Target, the Pvc16 N-terminal domain-containing protein from Crossiella: MEYSSRPERSDEPAGGVIREVDTALCRLLGSRLPQGVEVRLEPPTPTWINEANPLPAVHVFLYELRAGRSHRPARDLELSYLVAARAGSVAGEHELLGEALDALTAQESGQPVAVRLAEHGVGGLWSALGMPARAAFVISVTATLPATPDAEGAAPGGTAVPLQSDPRGWRLPS
Starting binder, a nanobody of 114 residues: QVQLVETGGGLVQPGGSLRLSCTASGFTFSDHWVTWYRQAPGKQRELVAVISKSGSATNYTDSVRGRFTISRDNTKNMVYLQMNSLKPEDTAVYYCNVKSLGSWGQGTQVTVSS

Both chains were numbered sequentially from their first residue, so the binder numbers follow no antibody scheme. The site on the target combined helical residues (Gly30, Ser31, Ala91, Gly92, Glu95, Leu96, Glu99) with loop residues (Leu33 to Val37, Leu55, Pro56, Ala87, Ser89). It therefore offered small and nonpolar surface beside two acidic side chains, Glu95 and Glu99.

In the starting model, the binder's Trp33, in CDR1, packed against target Pro34, Val37, Leu96 and Glu99. Most other contacts came from CDR2, with Lys99 of CDR3 hydrogen-bonding to the backbone of target Gly30 and Leu33. Every structure and every ranking here was computed; no binding measurement supports them. Each step below tested one or two swaps on the baseline, meaning the best design up to that point.

The first step paired p.Lys53Arg with p.Ala57Gly, both in CDR2. Affinity was predicted to decrease greatly relative to the baseline, which stayed unchanged. Lys53 had formed a salt bridge with target Glu99 and a backbone hydrogen bond to Glu95, while Ala57 only grazed Ala87 and Gly92. Arginine keeps the positive charge, so lost charge cannot be the reason. The variant gave no reliable modelled pose, and the two effects could not be separated.

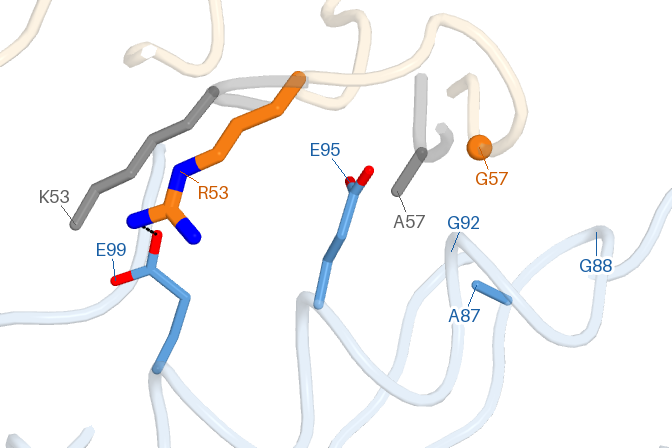
Binder swaps p.Lys53Arg and p.Ala57Gly, with old side chains gray, new ones orange, and target Ala87, Gly88, Gly92, Glu95 and Glu99 blue. Here and below, any dashes link polar atoms that lie close in one sampled model; the text follows the consensus of the predictions, so the two can differ.

The next step combined p.Ser54His and p.Ser56Arg in CDR2. Bottom line: much poorer predicted binding, and the baseline stood. Ser54 had hydrogen-bonded to target Glu95 through both backbone and side chain, and Ser56 had packed on Ala91. Both replacements are much larger than serine, which may have been hard to fit here, but no trustworthy pose was available to show it, nor which swap mattered more.

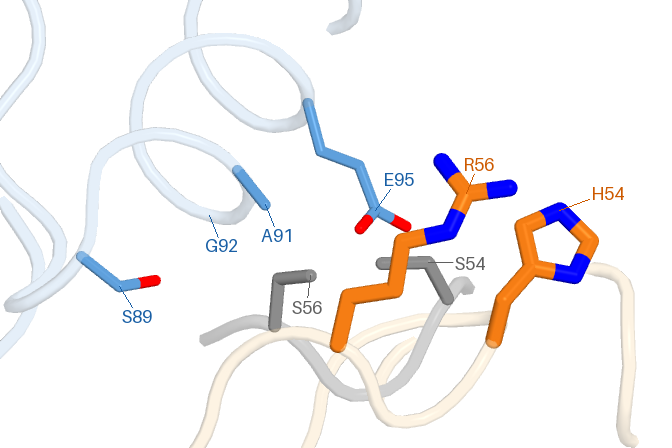
Binder swaps p.Ser54His and p.Ser56Arg near target Ser89, Ala91, Gly92 and Glu95.

Then came p.Ser52Arg with p.Asn59Val, also in CDR2. The predicted affinity change was a large loss, and neither swap was kept. Ser52 had hydrogen-bonded to target Glu95. The Asn59 side chain had hydrogen-bonded to the backbone of Gly36 and packed on Gly36 and Pro56. Valine's side chain cannot form a hydrogen bond, a likely contributor, though the pose was unreliable and arginine's share remained unknown.

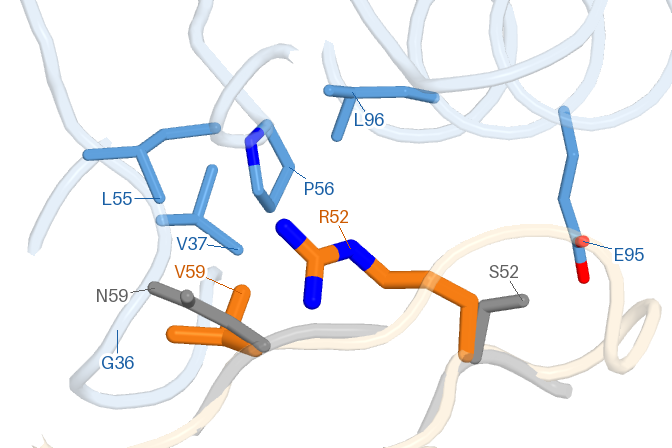
Binder swaps p.Ser52Arg and p.Asn59Val, laid onto the earlier design's pose, with target Gly36, Val37, Leu55, Pro56, Glu95 and Leu96.

The following step made a single CDR2 swap, p.Ser56Ala. Affinity was predicted to increase relative to the baseline, so alanine was carried forward. Residue 56 packed on target Ala91 both before and after. The contact was the same in kind, but alanine lacks serine's polar hydroxyl, which probably suits a nonpolar neighbor better.

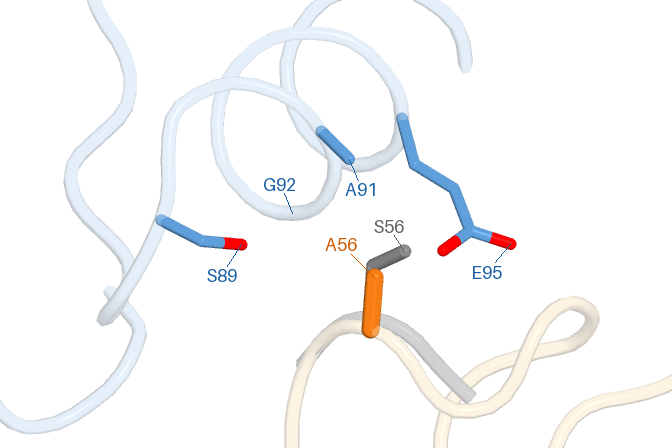
Binder swap p.Ser56Ala near target Ser89, Ala91, Gly92 and Glu95.

With Ala56 in place, p.Ser30Gly in CDR1 was joined to p.Ala57Val in CDR2. Bottom line: greatly improved predicted binding, and both swaps entered the baseline. Residue 30 had no steady target contact in either form. Ala57 had only brushed Ala87, Gly92 and Glu95, whereas Val57 packed on Pro56 and Gly92. Valine's larger nonpolar side chain plausibly helped, but the pair was not split, so glycine's share is unknown.

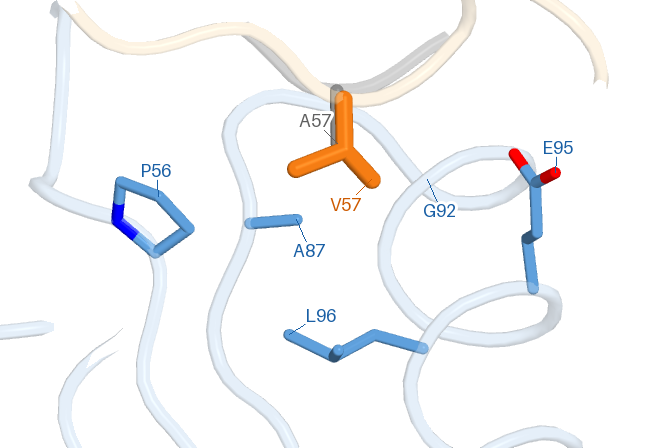
Binder swap p.Ala57Val near target Pro56, Ala87, Gly92, Glu95 and Leu96.

The next step put p.Ser54Thr in CDR2 together with p.Gly102Asn in CDR3. Predicted affinity was at parity, and the baseline stayed as it was. Thr54 preserved both the backbone and side-chain hydrogen bonds to target Glu95 and added packing against it. Threonine keeps serine's hydroxyl, which fits the preserved bonding. Residue 102 touched nothing steadily before or after.

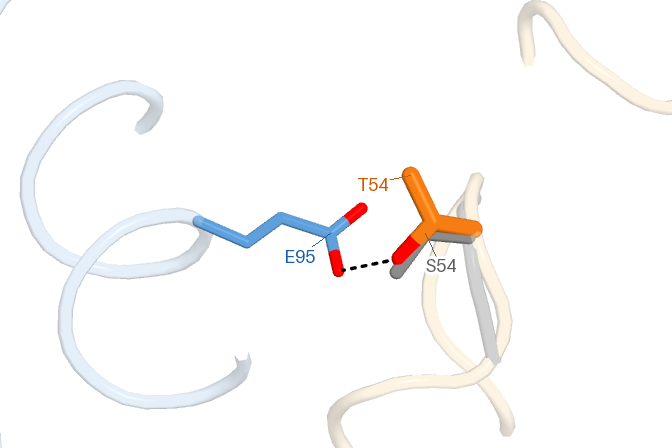
Binder swap p.Ser54Thr beside target Glu95.

Here p.Ser54Thr was paired with p.Thr58Ile, another CDR2 swap. Affinity was predicted to match the baseline, which was retained. Thr54 again held its hydrogen bonds to Glu95 and packed on it. Residue 58 made only a glancing contact with target Pro56, as threonine and as isoleucine alike, so its change in polarity had little to act on.

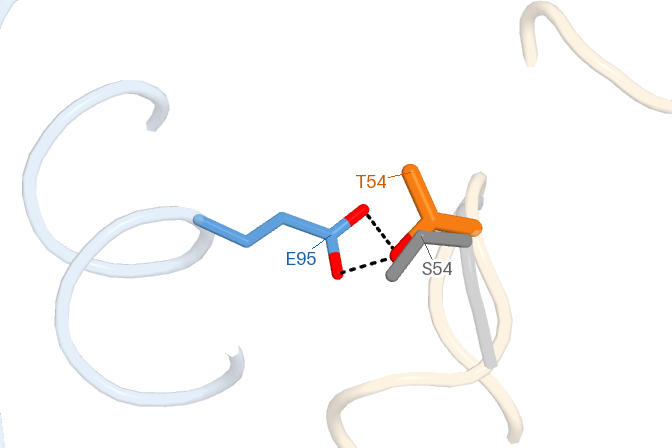
Binder swap p.Ser54Thr beside target Glu95, from the step that also carried p.Thr58Ile.

The next step tried p.Gly102Asn alone. Bottom line: predicted binding essentially unaffected, with no change to the baseline. Neither glycine nor asparagine at this CDR3 position had a steady target contact. The larger, polar side chain thus had no evident partner, which probably explains the small effect.

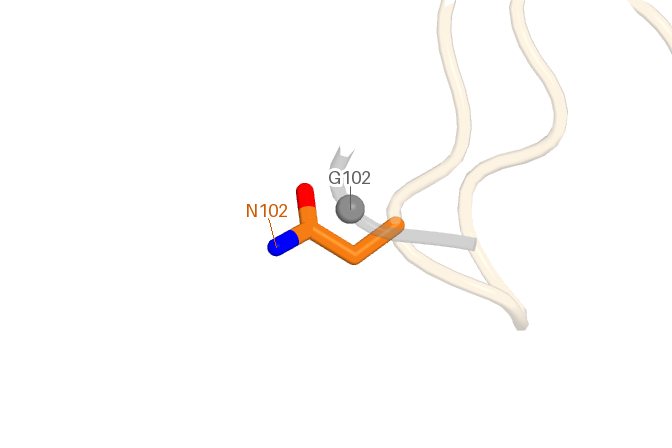
Binder swap p.Gly102Asn, with no target residue close enough to be drawn.

Then p.Phe29Leu, in CDR1, was combined with p.Ser54Thr. The result was predicted affinity parity, and the baseline held. Residue 29 did not touch the target steadily in either form, and Thr54 behaved as before against Glu95. Elsewhere, the binder's Lys99 lost its hydrogen bond to the backbone of Leu33 and instead packed on Ser31 and Leu33. These changes may have offset one another.

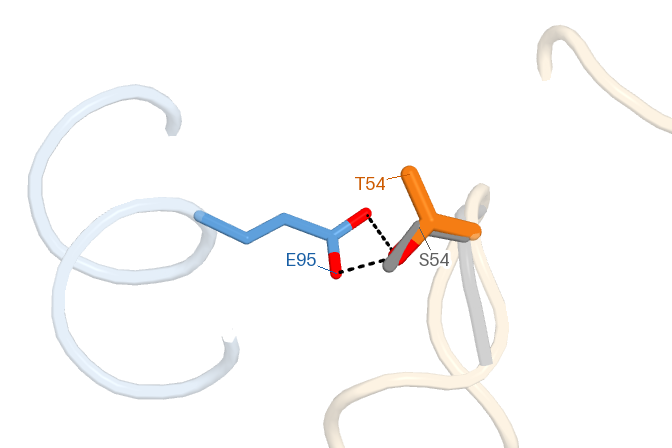
Binder swap p.Ser54Thr beside target Glu95, from the step that also carried p.Phe29Leu.

The next step isolated p.Phe29Leu. Affinity was predicted to match the baseline, which was left alone. Leucine replaces an aromatic side chain with a smaller nonpolar one, but with no steady target contact before or after, that difference probably had little direct bearing on the interface.

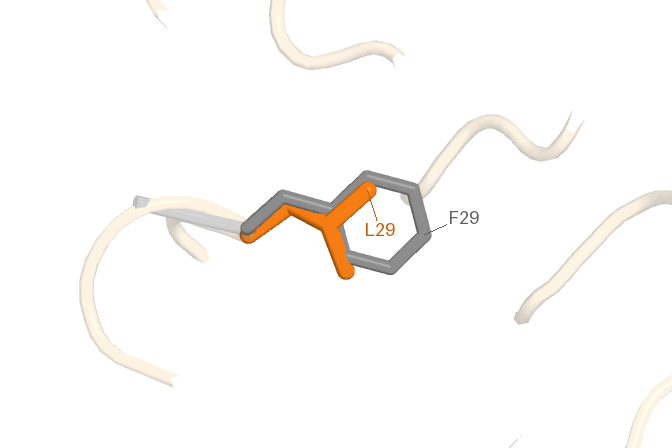
Binder swap p.Phe29Leu, with no target residue close enough to be drawn.

The following step joined p.Val50His and p.Lys53Gln in CDR2. Bottom line: much poorer predicted binding, and neither swap was adopted. Val50 had packed on target Pro34, and Lys53 had its salt bridge to Glu99, packing there, and a backbone hydrogen bond to Glu95. Histidine is more polar than valine, perhaps a worse match for proline. Without a reliable pose, the loss could not be assigned to either swap.

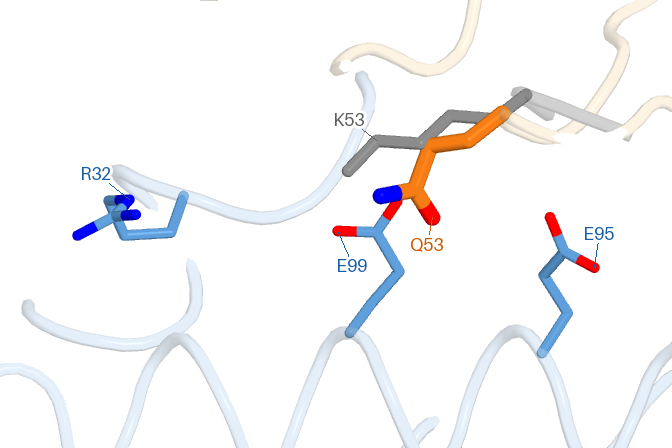
Binder swap p.Lys53Gln near target Arg32, Glu95 and Glu99.

Next, p.Ser54Met was paired with p.Asn59Asp in CDR2. The predicted affinity change was a large loss, so the baseline remained. Met54 kept the backbone hydrogen bond to Glu95 and packed on it, but lost the side-chain bond. Asp59 still packed on Pro56 but no longer bonded to the backbone of Gly36. Ala56 gained packing and a backbone hydrogen bond at Glu95, evidently not enough to compensate. The two lost side-chain bonds may explain the drop, in unknown proportion.

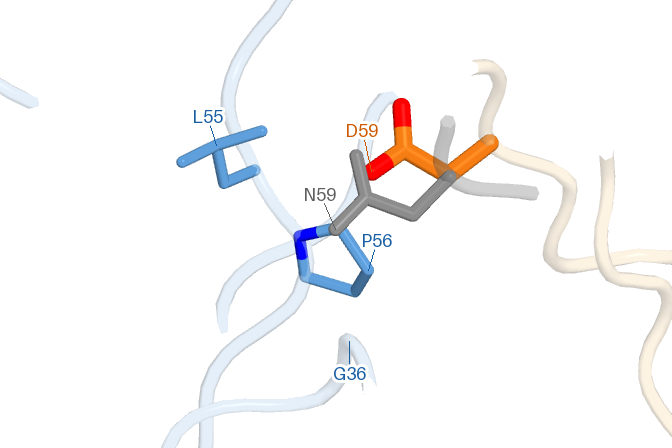
Binder swap p.Asn59Asp near target Gly36, Leu55 and Pro56.

The next step tested p.Thr58Ile by itself. Affinity was predicted to match the baseline, which was kept. Residue 58 still only skimmed target Pro56. Lys99 again exchanged its hydrogen bond to the Leu33 backbone for packing on Ser31 and Leu33, a shift that seemed to carry little net cost.

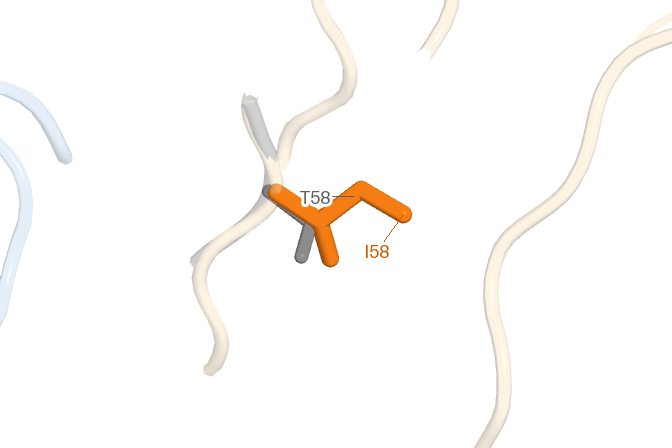
Binder swap p.Thr58Ile, with no target residue close enough to be drawn.

Then p.Ala56Ser, a return to the original residue, was joined to p.Val57Tyr. Bottom line: much poorer predicted binding, and the baseline kept Ala56 and Val57. Those residues had packed on Ala91 and on Pro56 and Gly92, respectively. Tyrosine is far bulkier than valine and may not have fitted, but the pose was unreliable and the pair left the two effects mixed.

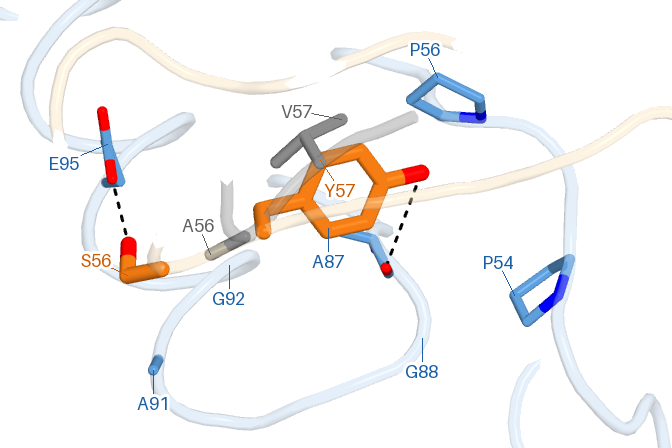
Binder swaps p.Ala56Ser and p.Val57Tyr near target Pro54, Pro56, Ala87, Gly88, Ala91, Gly92 and Glu95.

The next step made one swap, p.Lys53Pro. Predicted affinity was at parity, and lysine stayed in the baseline. Proline has no charge, so the salt bridge to Glu99 disappeared, as did the backbone hydrogen bond to Glu95; only slight contact with both remained. Trp33 gained packing on target Leu33, which may have compensated in part.

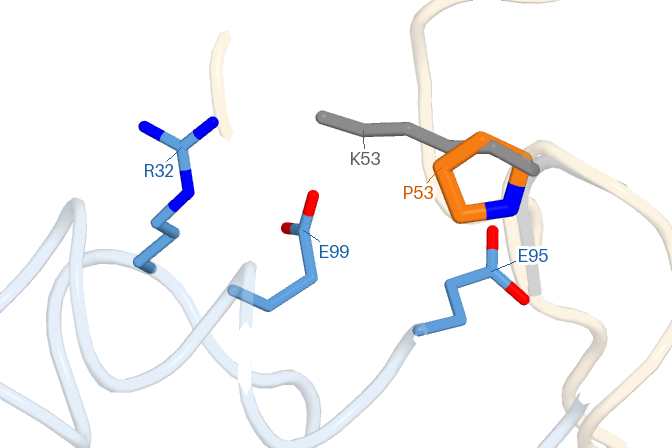
Binder swap p.Lys53Pro near target Arg32, Glu95 and Glu99.

The next step took p.Val57Tyr alone. Affinity was predicted to decrease greatly relative to the baseline, which was unchanged. With Ala56 left in place, tyrosine by itself was enough for a large predicted loss. Its size is the likeliest reason, since valine had packed on Pro56 and Gly92, though no dependable pose confirmed this.

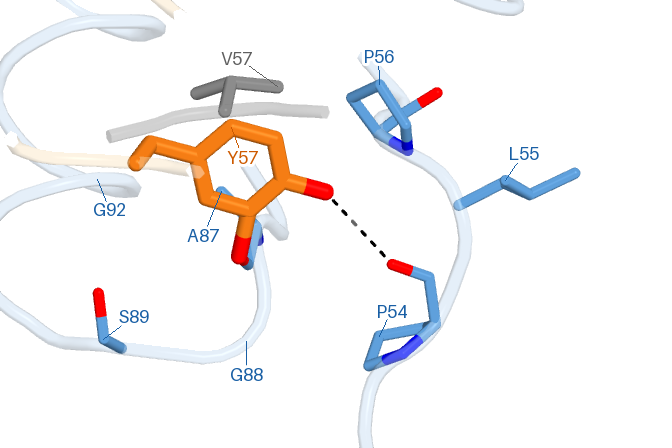
Binder swap p.Val57Tyr near target Pro54, Leu55, Pro56, Ala87, Gly88, Ser89 and Gly92.

The best design overall was the baseline set when p.Ser30Gly and p.Ala57Val joined p.Ser56Ala. It was predicted to bind far better than the start, with a confidently modelled interface.

Final binder: QVQLVETGGGLVQPGGSLRLSCTASGFTFGDHWVTWYRQAPGKQRELVAVISKSGAVTNYTDSVRGRFTISRDNTKNMVYLQMNSLKPEDTAVYYCNVKSLGSWGQGTQVTVSS

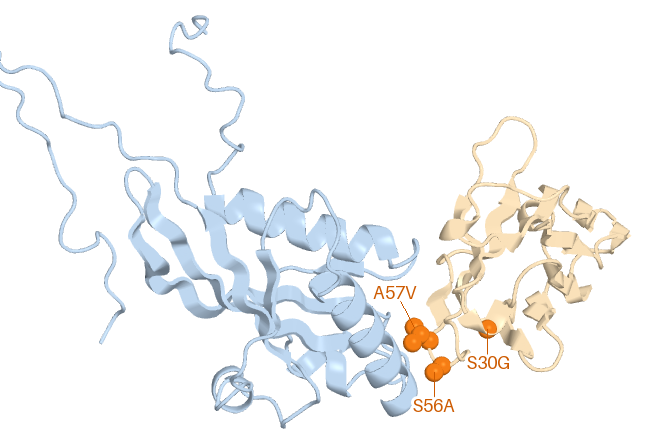
The whole final complex, with the target pale blue, the binder pale orange, and the side chains that differ from the start as orange spheres.

What did this target want from a binder? The predictions favored small, nonpolar side chains at positions 56 and 57. Alanine beat serine at 56 in a direct comparison, facing target Ala91. At 57, valine arrived in a strongly improved pair and packed on Pro56 and Gly92, while tyrosine alone was strongly disfavored. Glycine there appeared only in a losing pair.

Around Glu95, small hydroxyl side chains served well: Ser52 and Ser54 both bonded to it, and threonine at 54 was equally acceptable. Histidine and methionine at 54, and arginine at 52, appeared only in losing pairs, so they are best treated with caution. Asn59, which bonded to the Gly36 backbone, is also worth keeping, since both pairs that replaced it fell sharply. Val50 offered a nonpolar match for Pro34, though its only replacement was tested alongside another swap.

Lys53 teaches restraint. Its salt bridge to Glu99 looked important, yet proline matched it, so the bridge was not shown to be essential. Trp33, Leu47 and Lys99 also lined the modelled interface but were never swapped, so their contacts justify keeping them without proving their worth. Positions 29, 58 and 102 tolerated the single swaps tried, and offered little leverage. The predictions favor filling the small nonpolar patch modestly, preserving the polar contacts at Glu95 and Gly36, and avoiding bulk at position 57.